Q: What is the target, and where is its site?

A: It is the mRNA interferase RelE/StbE from Hyphomicrobiales, or possibly one domain of it. The site spans two helical stretches and neighbouring strands and loops. Structures and binding outcomes here are all predicted, never measured.

Q: The target sequence is: MKPITYTPSAVRALTKLQKSMRLAIVEKLGRYAETGAGDVRALTGRPGARLRVGDYRIVFIETDDAIQVHAIGHRRDIYD

The starting antibody Fv, numbered sequentially along each chain, is: VH: EVQLVESGGGLVQPGGSLRLSCAASGFDLIEYQMHWVRQAPGKGLEWVASIDDLLEQISYADSVKGRFTISADTSKNTAYLQMNSLRAEDTAVYYCARFDNGALDYWGQGTLVTVSS VL: DIQMTQSPSSLSASVGDRVTITCRASQSIASWLAWYQQKPGKAPKLLIYSASTLQSGVPSRFSGSRSGTDFTLTISSLQPEDFATYYCQQSYSTRLTFGQGTKVEIK

Light-chain S31 only grazes target D65. What does S31Y do?

A: Predicted affinity decreases. The model cannot place this design reliably; tyrosine may be too bulky for the edge of that loop.

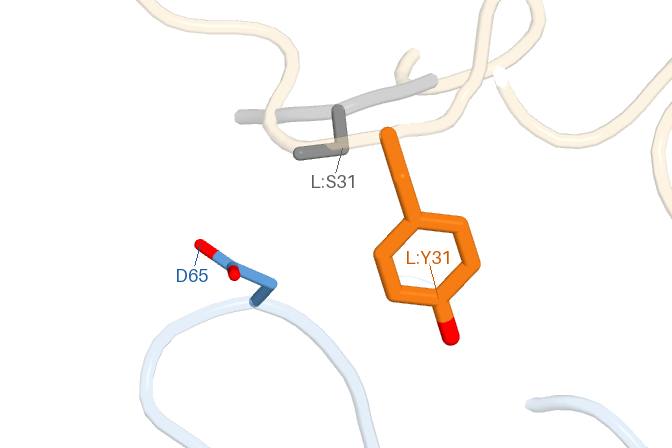
Light-chain S31Y near target D65, with the old side chain gray, the new one orange and target residues blue. In every panel, a dashed line is a polar contact in that particular model; the discussion ignores those that don't recur across predictions.

Q: Light-chain Y92 rests against target P3. What about Y92F?

A: It is expected to be a weaker binder, and its pose is uncertain. Only the hydroxyl is removed, and the known contact does not explain why that matters.

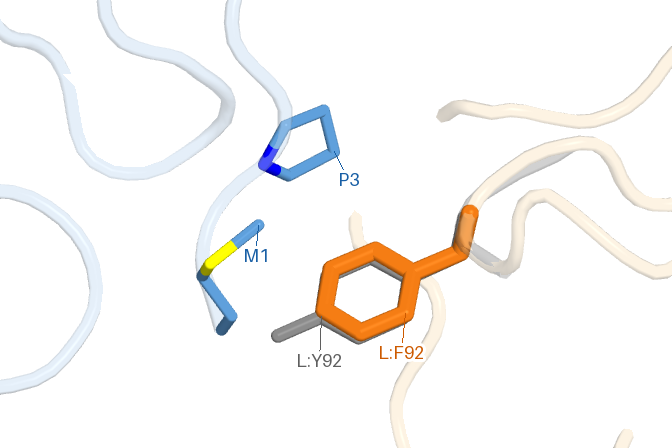
Light-chain Y92F with target M1 and P3.

Q: Heavy-chain E31 touches target V11, while heavy-chain L54 meets L14, T15 and R22, with a backbone hydrogen bond to R22. What if heavy-chain E31Q and L54R join light-chain S31V, beside target D65?

A: Predicted affinity is lower, with no dependable pose. Arginine could be repelled by target R22, though no change is tested alone.

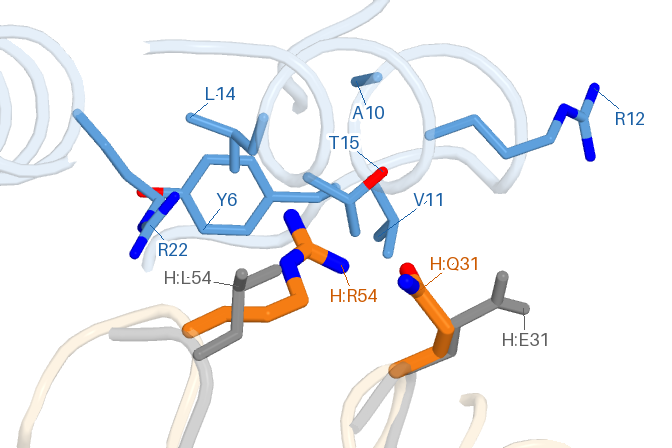
Heavy-chain L54R and E31Q, overlaid on the parent's pose, near target V11, L14, T15 and R22.

Q: Light-chain A30 contacts target D65. Light-chain W32 covers P3, T5 and A66 and hydrogen-bonds to the D65 backbone. How do light-chain A30N and W32Y fare with heavy-chain E31F, at target V11?

A: Predicted affinity decreases, and the binding arrangement is unresolved. Tyrosine may not reproduce tryptophan's broad face and hydrogen-bond geometry, but the other changes could contribute.

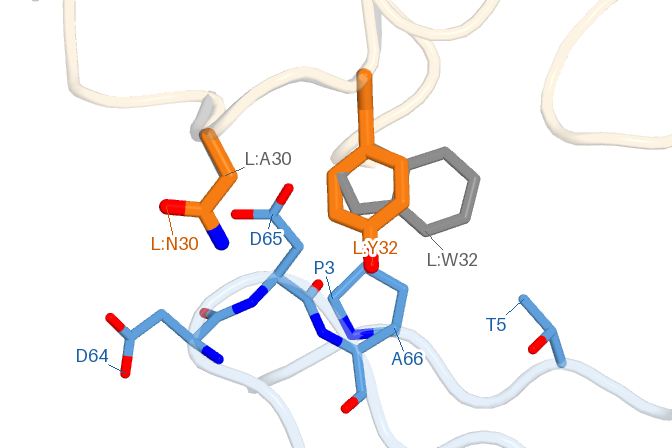
Light-chain W32Y and A30N, overlaid on the parent's pose, near target P3, T5 and D65.

Q: And light-chain A30S, S31D and W32K, all at positions touching target D65?

A: This design is expected to be a weaker binder. Without a trustworthy pose, possible causes include the missing tryptophan ring and repulsion between the new aspartate and target D65.

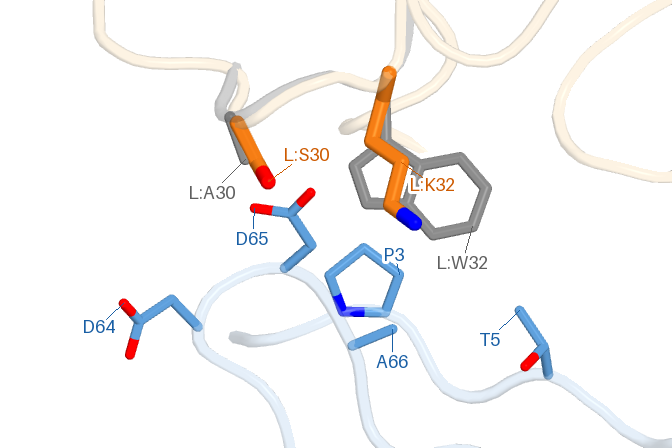
Light-chain W32K and A30S, overlaid on the parent's pose, near target P3, T5 and D65.

Q: Heavy-chain L55 lies against target Y6 and V26. Heavy-chain E56 touches L23 and forms a salt bridge with K19. What about heavy-chain L55A and E56K with light-chain S31V, near target D65?

A: Predicted affinity is lower, and placement is unreliable. Alanine offers less hydrophobic surface and lysine may repel target K19, but the effects cannot be separated.

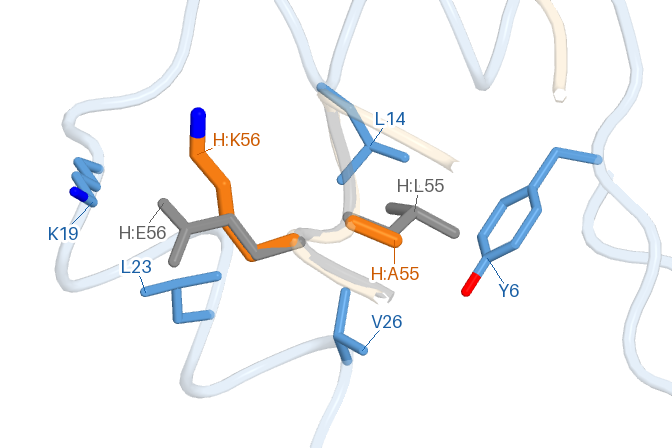
Heavy-chain L55A and E56K, overlaid on the parent's pose, near target Y6, K19, L23 and V26.

Q: What does light-chain Y92S do to the contact with target P3?

A: Predicted affinity decreases, with no clear pose. Serine lacks a ring to lay against proline, yet phenylalanine also falls short, so both ring and hydroxyl may matter.

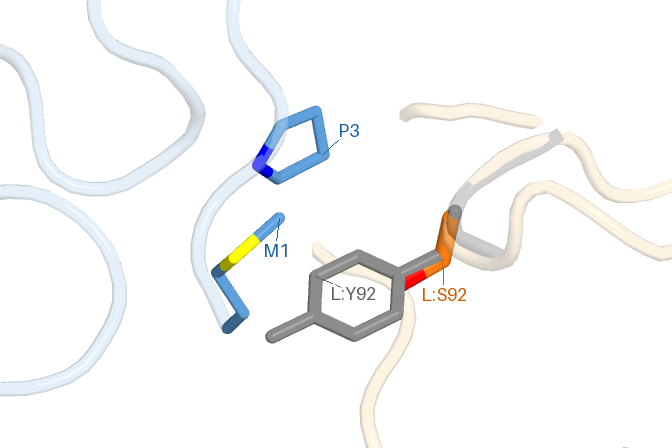
Light-chain Y92S, overlaid on the parent's pose, with target M1 and P3.

Q: Consider heavy-chain E31Y, at target V11, and heavy-chain E56D, at K19 and L23, plus light-chain S91A, where serine makes no lasting contact.

A: Predicted affinity increases, and this becomes the parent sequence. Heavy-chain Y31 reaches target V11, R12 and T15. Heavy-chain D56 loses the salt bridge and only brushes L23, while light-chain A91 stays out of contact. Tyrosine's wider coverage of the helix plausibly helps, though credit belongs to the set.

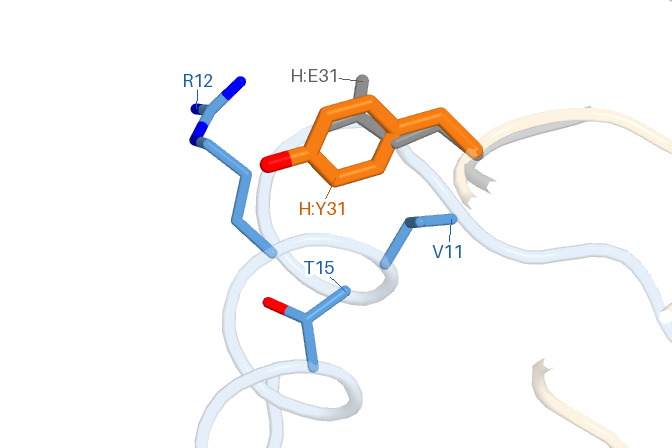
Heavy-chain E31Y with target V11, R12 and T15.

Q: Heavy-chain Y31 and L54 now flank target T15, and light-chain W32 meets P3, T5 and D65. What follows from heavy-chain Y31M and L54D with light-chain W32M?

A: Predicted affinity is far lower, and no convincing pose emerges. Losing two aromatic rings and putting charge beside target L14 may disrupt both parts of the interface.

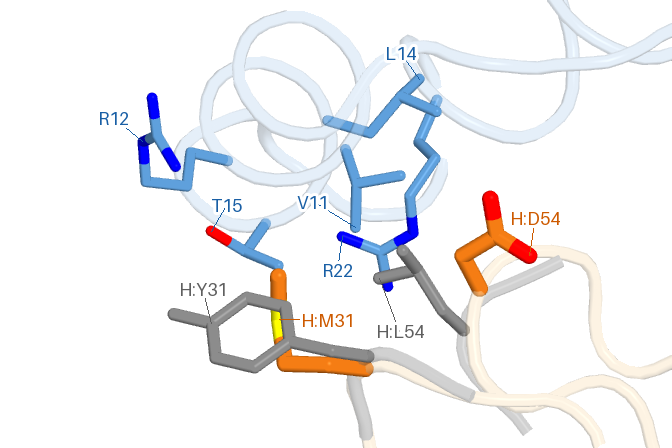
Heavy-chain L54D and Y31M, overlaid on the parent's pose, near target V11, R12, L14, T15 and R22.

Q: What about heavy-chain L54N alone, where leucine meets target L14, T15 and R22?

A: It is expected to be a much weaker binder, with an uncertain pose. Asparagine is similar in size but polar, suggesting this spot needs a hydrophobic side chain. That fits the designs containing arginine and aspartate here.

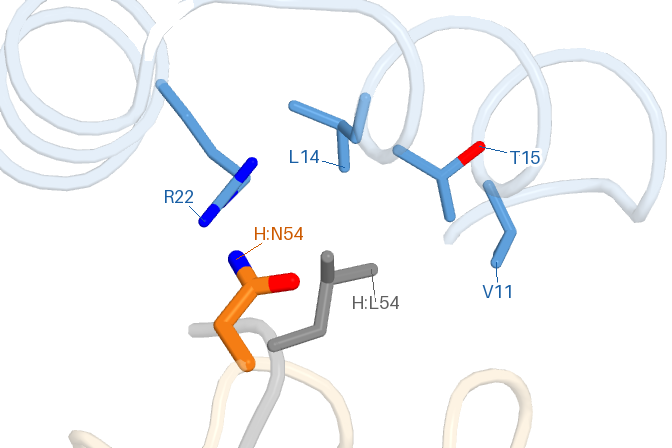
Heavy-chain L54N, overlaid on the parent's pose, near target L14, T15 and R22.

Q: And heavy-chain L55V, against target Y6 and V26?

A: Predicted affinity decreases sharply, and the model finds no reliable placement. Valine is hydrophobic but shorter and branched nearer the backbone, so leucine's reach and shape probably matter.

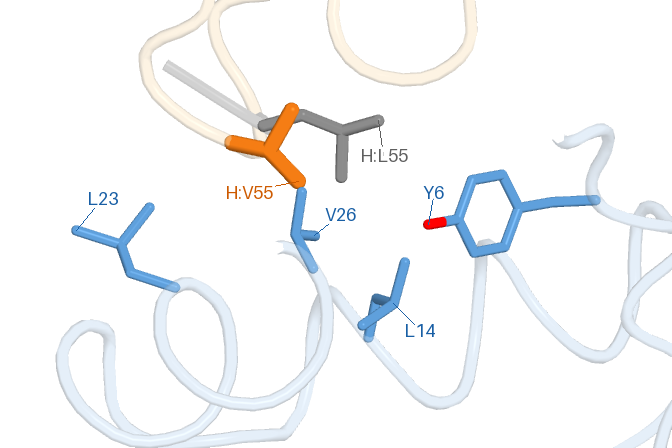
Heavy-chain L55V with target Y6, L14, L23 and V26.

Q: Heavy-chain D52 has no persistent target contact. What does D52W do?

A: Predicted affinity is much higher, and the change enters the parent sequence. Tryptophan settles against target Y6 and V11, and heavy-chain L55 gains contact with R22. The large ring probably covers hydrophobic surface that aspartate leaves unused.

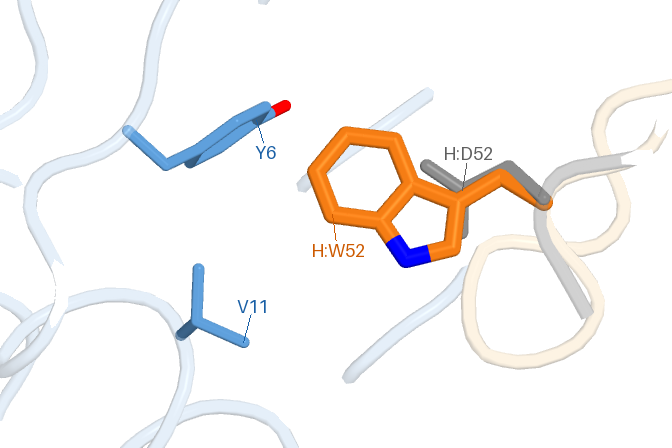
Heavy-chain D52W with target Y6 and V11.

Q: Light-chain A30 touches target D65, whereas heavy-chain N101 and light-chain T94 lack regular contacts. How about heavy-chain N101K with light-chain A30M and T94P?

A: This design is expected to be a stronger binder, and all three changes join the parent sequence. Light-chain M30 spans target D64 and D65, light-chain S31 gains a backbone hydrogen bond to D65, and heavy-chain Y31 picks up R12 again. Heavy-chain K101 and light-chain P94 remain unengaged. Methionine's reach may help, but its share is not isolated.

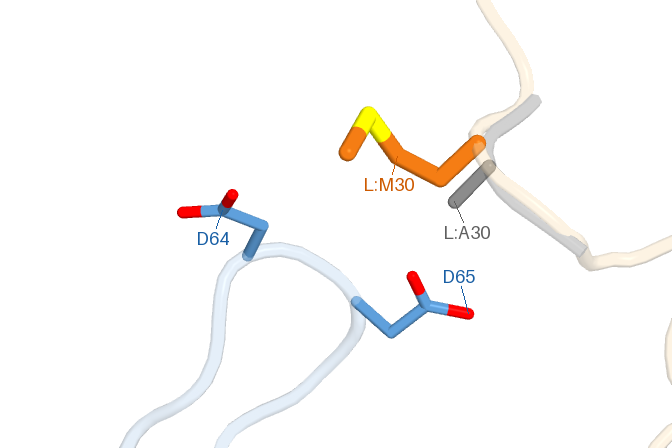
Light-chain A30M with target D64 and D65.

Q: Heavy-chain W52 sits against target Y6 and V11. What happens with W52V?

A: Predicted affinity is far lower, leaving the pose in doubt. Valine, like the original aspartate, is probably too small to bridge those residues.

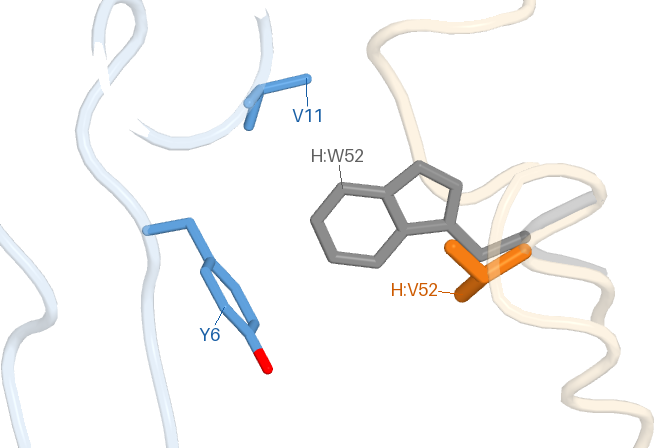
Heavy-chain W52V with target Y6 and V11.

Q: Light-chain W32 contacts target P3 and T5 and hydrogen-bonds to the D65 backbone. What about W32R?

A: It is expected to be a much weaker binder. Arginine keeps only the P3 contact. Nearby acidic residues apparently cannot make positive charge a substitute for tryptophan's shape and hydrogen bond.

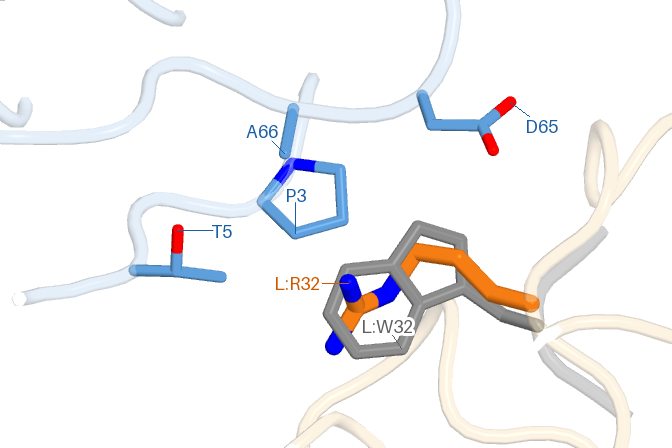
Light-chain W32R with target P3, T5, D65 and A66.

Q: Which design comes out best overall?

A: The one carrying heavy-chain E31Y, D52W, E56D and N101K with light-chain A30M, S91A and T94P. Its predicted affinity is far higher than the starting design's, and its interface is confidently modelled.

Its sequence is: VH: EVQLVESGGGLVQPGGSLRLSCAASGFDLIYYQMHWVRQAPGKGLEWVASIWDLLDQISYADSVKGRFTISADTSKNTAYLQMNSLRAEDTAVYYCARFDKGALDYWGQGTLVTVSS VL: DIQMTQSPSSLSASVGDRVTITCRASQSIMSWLAWYQQKPGKAPKLLIYSASTLQSGVPSRFSGSRSGTDFTLTISSLQPEDFATYYCQQAYSPRLTFGQGTKVEIK

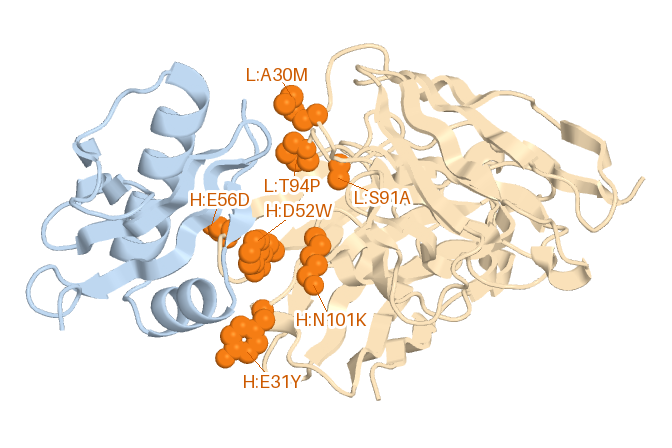
The final complex, with the target pale blue, the binder pale orange and changed side chains as orange spheres.

Q: What does this target want from a binder?

A: The predictions favor large, well-fitted hydrophobic side chains. Heavy-chain W52 covers target Y6 and V11, L54 meets T15 and R22, and L55 contacts Y6, R22 and V26. Light-chain W32 supplies a ring at target P3 and T5 and a hydrogen bond to the D65 backbone, while light-chain Y92 also rests on P3.

Heavy-chain Y31 and light-chain M30 extend the contacts, though their support comes only from combined changes. The salt bridge to target K19 appears dispensable.

The predictions argue against shrinking heavy-chain W52 or L55, making heavy-chain L54 polar, putting charge at light-chain position 32, replacing light-chain Y92 even with phenylalanine, or adding a bulky ring at light-chain position 31.